# Designing a minibinder for an Ancylostoma ankyrin repeat protein

The target is an ankyrin repeat protein from Ancylostoma: MVDQQDNNQETPMHLVCHNGYMEAVSLLHEFGARLDILDEEERVSLHRAASEGQTAVVRQLVKWDKRLMVHKDEHGNTPLHLAAEYGKGLCYE

The starting minibinder is: MREKIRAAIRQAEAQVRELEREVDAVKSSGSGSSSSKRRISKIRSKIPTLRRAIRLFKRRLRRLQ

The predicted pose of the binder on its target:
């Protein structure tokens, strides 16, 4: 239930990670939300946070499961690649 | 604990409002083209997902004294 995907294969965790909503992220994790569910671009929630420069969420997700840092989306990009692209706009890890 | 849950609810509700504003912006700039309709549909599909999470959060809040 907590991991039910929408028409874009997105879970609530994907969406709140994208927007950097730390309290929602933490609460969903307490409900057992998985961090490894793929959206339609083969992205985990860590990709979504990294692509938007959500530094606090990125740190928390890595704390929970650092293996997600090596996952490649459908384009071959890791969360690190996406964070670097955002970092052109001054986002630090 | 209740404060963190209320914050999570506020965050998820804010995200719903943001998505609703995004739909309105696409409607204002688009004239009902197929491209605009597809984009609106994708944005709108996210709202039920967030509302389910809000219901879970509110249920947790009700369980606390």
């Amino acid at each position: 239930m907590v991991d039910q995907q929408d028409n874009n294969q997105e879970t609530p965790m994907h969406l709140v990670c994208h927007n950097g909503y730390m309290e929602a992220v933490s609460l969903l994790h307490e409900f057992g939300a998985r961090l490894d569910i793929l959206d339609e671009e083969e992205r985990v929630s860590l990709h979504r946070a990294a692509s938007e420069g959500q530094t606090a969420v990125v740190r928390q997700l890595v704390k929970w499961d650092k293996r997600l840092m090596v996952h490649k989306d459908e384009h071959g990009n890791t969360p690190l690649h996406l964070a670097a692209e955002y970092g052109k706009g001054l986002c630090y890890e | 604990m209740r404060e963190k849950i209320r914050a999570a609810i506020r965050q998820a509700e804010a995200q719903v409002r943001e998505l609703e504003r995004e739909v309105d912006a696409v409607k204002s700039s688009g004239s009902g083209s197929s491209s605009s309709k597809r984009r609106i549909s994708k944005i709108r599909s996210k709202i039920p997902t967030l509302r389910r999470a809000i219901r879970l959060f509110k249920r947790r809040l009700r369980r606390l004294q």

None of these binders has been made or tested; all structures and binding effects are predictions.

## Contacts along both helices

Do you think M1H, Q11F, K46V and F57L make the binder hold its target more firmly? No, far less firmly, by prediction, and no reliable bound structure emerges. Originally, binder Q11 hydrogen-bonds to the backbone of target E23 and A24, which a phenylalanine side chain cannot do, while binder F57 covers target A24, L27, L28 and F31. Either loss could matter, but this trial isolates neither. The starting design remains the baseline.

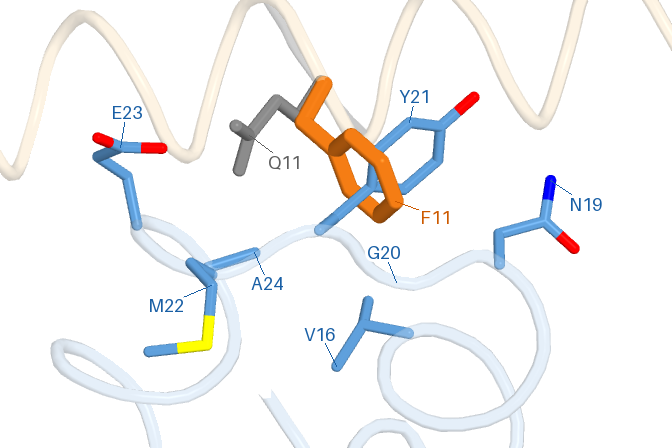
Q11F overlaid on the earlier pose near target Y21, E23 and A24, with the old side chain gray, the new one orange and target residues blue. The close-ups each come from a single predicted structure, whose polar contacts are dashed; some don't hold up in repeat predictions, and the text doesn't count them.

Should we expect A7G to boost binding? No, expect essentially no change. Removing this helix 1 methyl group nearly ends its contact with target E23, and binder Q11 loses its hydrogen bond to that glutamate's side chain. Both contacts appear dispensable. The baseline keeps A7.

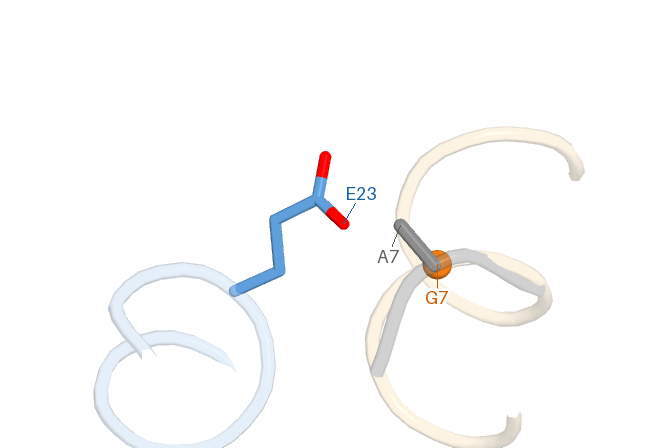
A7G beside target E23.

What do I5F, A7K, Q15F and R52K do to the strength of the complex? They weaken it greatly in the model. Binder F5 adds contact with target F31, but binder F15 loses glutamine's hydrogen bond to the target L15 backbone, and binder E18 loses its bond to target N19. With gains and losses mixed, the contacts do not clearly explain so large a decline.

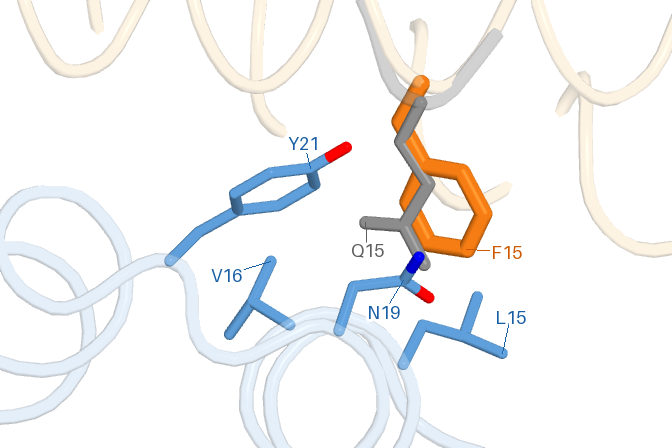
Q15F among target L15, N19 and Y21.

Does T49V impair binding? No, it improves predicted binding and becomes the baseline. On helix 2, threonine lies against target T11, P12 and L15, whereas valine meets target Q4, D6 and P12. Binder R52 also reaches target M1, although binder E18 loses its bond to target N19. Trading a hydroxyl for a methyl plausibly suits the nonpolar ring of target P12.

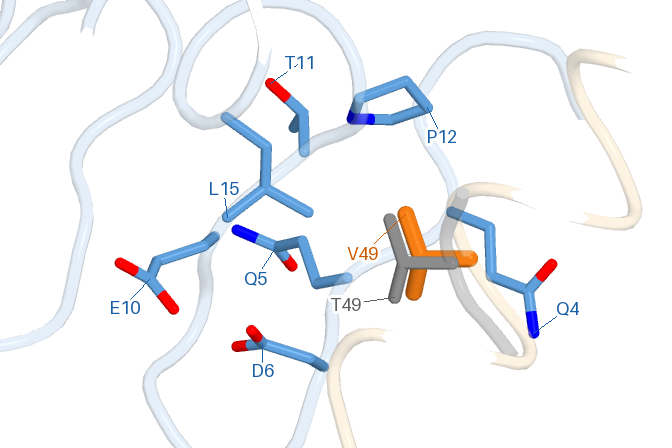
T49V near target Q4, D6, T11, P12 and L15.

## The surfaces around target A24 and L15

Would you say A8N, Q11I and L56I give a firmer hold than the baseline? No, the predicted hold is far weaker, with no dependable placement. Binder A8 normally nestles among target E23, A24 and L27, where asparagine may be too large, and isoleucine cannot supply the hydrogen bonds of binder Q11.

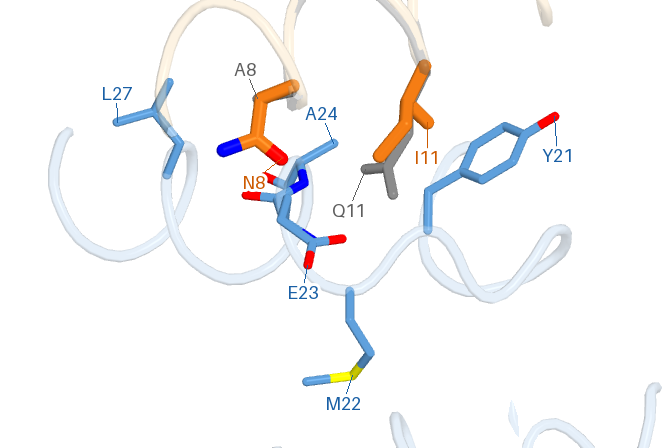
A8N and Q11I overlaid on the earlier pose near target E23, A24 and L27.

Is a boost likely from R39K, K46V, L50K and A53G? No, expect a steep decline, with the binder's position left uncertain. In the baseline, binder K46 and L50 both touch target L15, and binder A53 meets target P12. A charge at position 50 may disfavor this nonpolar patch, while glycine may loosen helix 2.

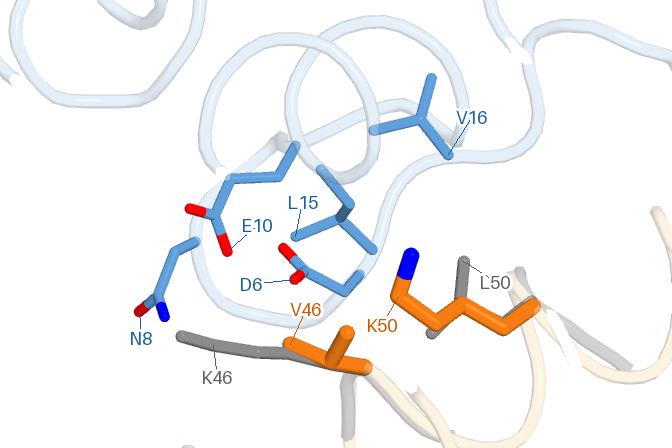
K46V and L50K overlaid on the earlier pose near target D6 and L15.

How do K4L, A8R, K42E and P48L affect the complex's strength? They weaken it sharply in the prediction, which settles on no trustworthy arrangement. Arginine probably crowds the space occupied by binder A8. Meanwhile, K42E puts a negative charge where lysine forms a salt bridge with target E40, so repulsion may contribute.

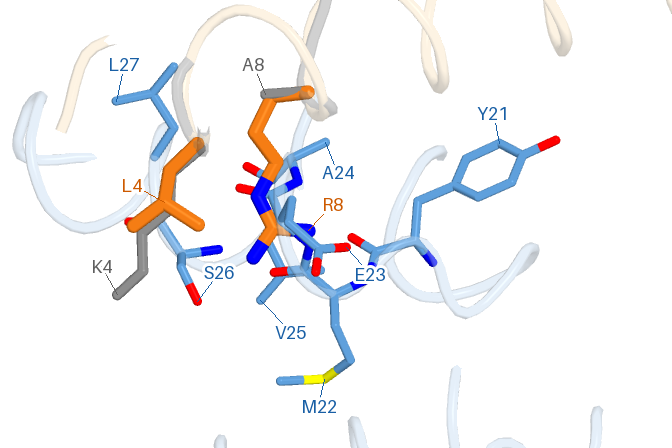
A8R and K4L overlaid on the earlier pose near target E23, A24 and L27.

Do Q15L, V49M, R52F and F57L harm binding? Yes, predicted binding suffers badly, and the new contacts cannot be assigned reliably. Methionine may be too long for binder V49's place beside target P12, and leucine may cover target L27, L28 and F31 less well than binder F57 does. No single substitution can be blamed.

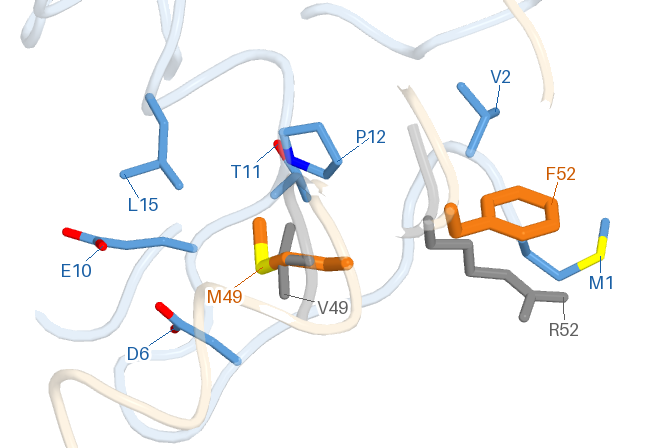
V49M and R52F near target M1, V2, D6 and P12.

## The rim and the neighborhood of target Y21

What is your guess: does K4R leave the target more firmly bound? No, about as firmly, according to the model. Lysine and arginine alike only graze target E23. Binder E18 regains its bond to target N19 and binder R52 loses touch with target M1, to little net effect. The baseline keeps K4.

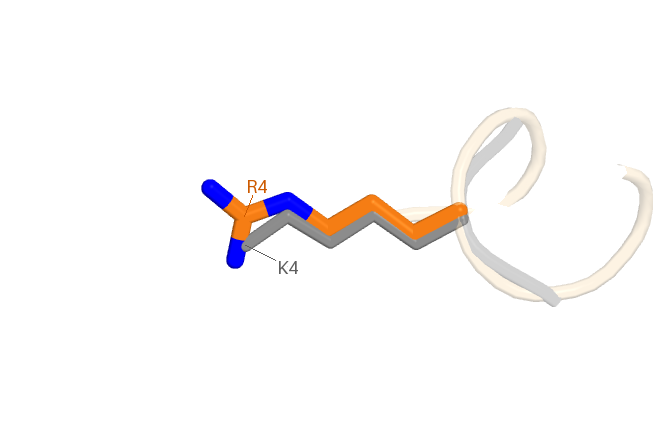
K4R, with no target residue close enough to draw.

Should E22N, L50M and R52W raise affinity? No, expect a decline. Binder M50 adds target P12 to its contact with target L15, binder W52 exchanges target Q4 for V2, and position 22 stays off the interface. Binder Q15 loses its bond to the target L15 backbone, but polar contacts form with target N19 and D6. The cause is unclear, and added contacts evidently do not guarantee a better prediction.

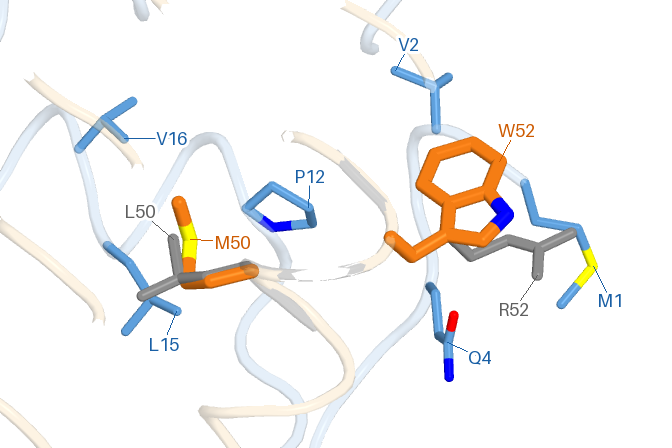
R52W and L50M near target M1, V2, P12 and L15.

What happens to the complex with R39K, S45K, K46S and L50Y? It is predicted to weaken greatly, leaving no convincing binding geometry. Serine may be too short to replace binder K46 against target D6 and L15, while tyrosine may overfill the neighboring site of binder L50.

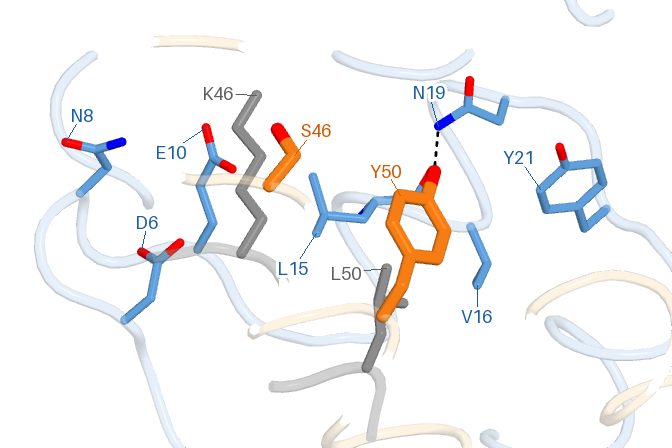
L50Y and K46S near target D6, L15 and V16.

Is binding impaired by A7L, Q15E, E18L and R60Q? Yes, computed binding falls. Binder E15 hydrogen-bonds to target N19 and Y21, but its carboxylate cannot donate glutamine's bond to the target L15 backbone. Binder Q11 also loses its bond to the target E23 backbone, which may contribute. Binder L7 and Q60 keep their predecessors' partners, while L18 makes no lasting contact.

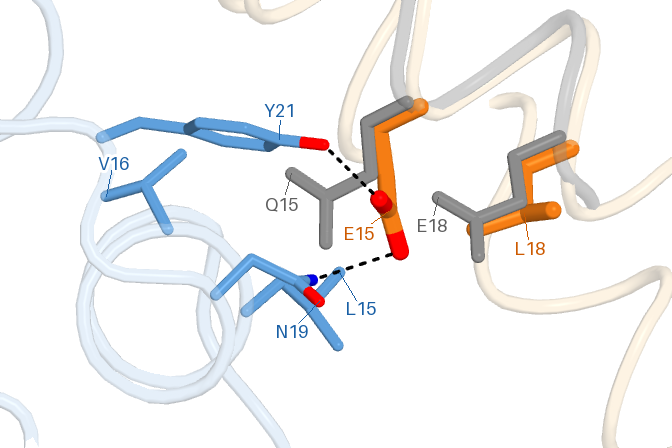
Q15E and E18L near target L15, N19 and Y21.

Do you suppose Q11W tightens the hold on the target? No, the modelled hold is far looser, with no credible docking. This trial isolates binder Q11, which rests against target Y21 and bonds to the backbone of target E23 and A24. Its slender amide probably suits the exposed backbone at the start of that target helix in a way a bulky indole cannot.

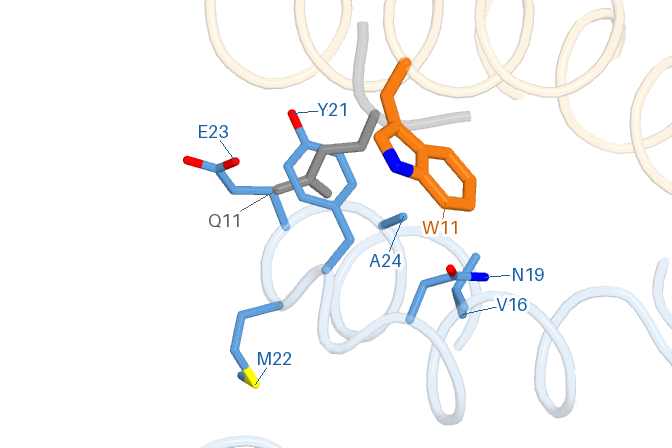
Q11W near target Y21, E23 and A24.

## From target F31 to the loops

Can we expect a boost from E18S, E22R, R39F and L56S? No, a decline is predicted. The first three positions have little or no target contact before or after. Binder L56 touches target V2 and F31, whereas serine keeps only F31. Lost hydrophobic coverage is a reasonable suspect, despite a new salt bridge between binder K46 and target D6.

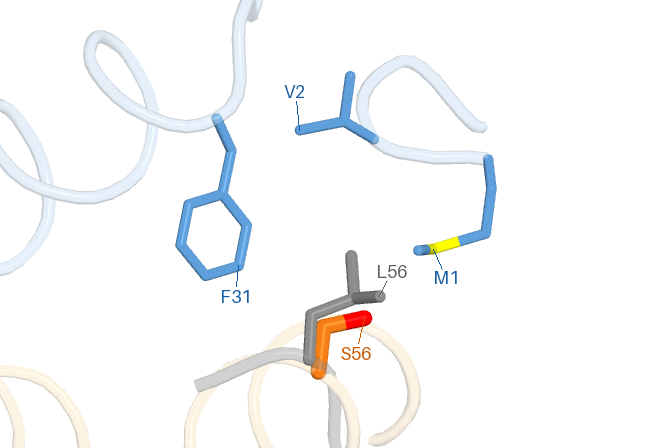
L56S near target V2 and F31.

What do Q15L, K42R and R52I do to the complex? They strengthen it in the prediction, and all three join T49V in the baseline. Binder L15 gives up a hydrogen bond but still lies against target L15, N19 and Y21, a partly nonpolar surface that may suit leucine. Binder R42 keeps the salt bridge to target E40 and adds a hydrogen bond to target N8. Binder I52 retains target Q4 while releasing target M1. The credit belongs to the set, especially since Q15L also appears in a much poorer variant.

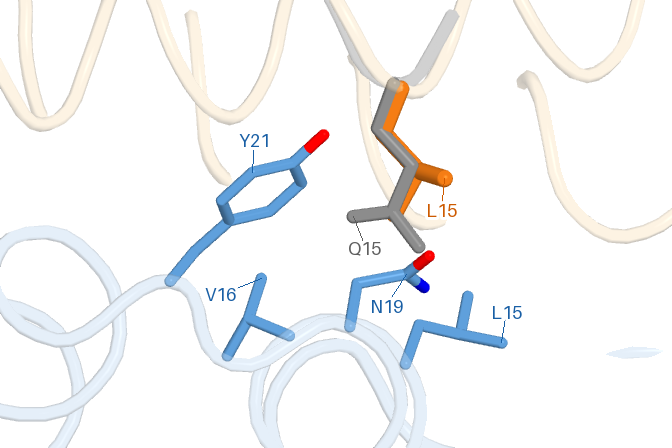
Q15L among target L15, N19 and Y21.

Do K4R, I5L, S35P and A53P impair binding? No, predicted binding improves, and all four enter the baseline. Binder R4 now forms salt bridges with target E23 and E30, hydrogen-bonds to target S26 and touches target L27. Binder L5 adds target F31, binder P53 adds target L28, and binder P35 makes no stable contact. Since K4R alone changes little on an earlier baseline, its new reach may depend on the surrounding substitutions.

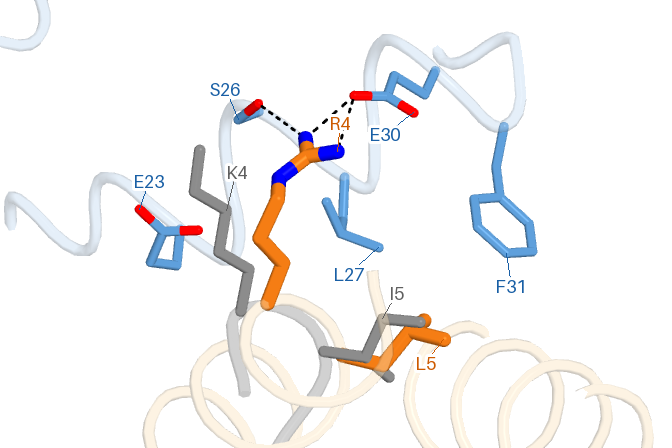
K4R and I5L near target E23, S26, L27, E30 and F31.

Would you bet on a firmer hold with A8S, Q11D, R42V and F57I? The predicted hold is far weaker, so the baseline stands. Binder S8 trades alanine's snug fit for a hydrogen bond to target E23, and binder D11 loses the bonds to the target E23 and A24 backbone. Binder V42 forfeits the bonds to target N8 and E40, while binder I57 no longer reaches target L28 or F31. These losses probably compound.

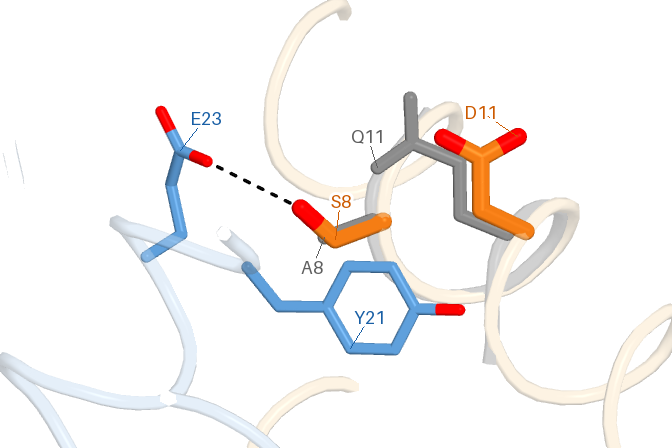
Q11D and A8S near target Y21 and E23, with the old binder overlaid on the new pose.

## What this target wants from a binder

The best design, predicted to bind far better than the start, carries K4R, I5L, Q15L, S35P, K42R, T49V, R52I and A53P: MRERLRAAIRQAEALVRELEREVDAVKSSGSGSSPSKRRISRIRSKIPVLRIPIRLFKRRLRRLQ

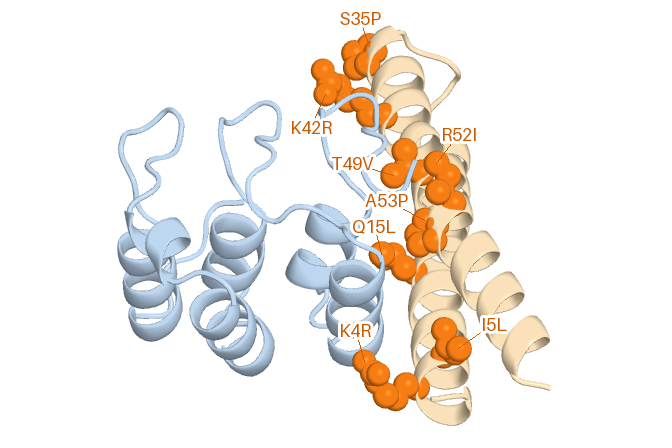
The final complex, with the target pale blue, the binder pale orange and side chains that differ from the start as orange spheres.

On helix 1, the predictions favor glutamine at 11 for bonding to the target E23 and A24 backbone, with a small alanine at 8. Leucines at 5 and 15 fit beside nonpolar target side chains, and arginine at 4 can, in a suitable setting, span target E23 and E30.

On helix 2, they favor compact nonpolar residues around target P12: valine at 49 and, within the best combination, proline at 53. Binder L50 covers target L15, while binder L56 and F57 together cover target V2, L27, L28 and F31. Positive side chains at 42 and 46 complement target E40, D6 and E10.

The predictions discourage replacing binder Q11, enlarging A8 or L50, shrinking L56 or F57, and removing the positive charges at 42 and 46. Only the gain from T49V and the loss from Q11W are traced to single substitutions; the other preferences are inferred from combinations.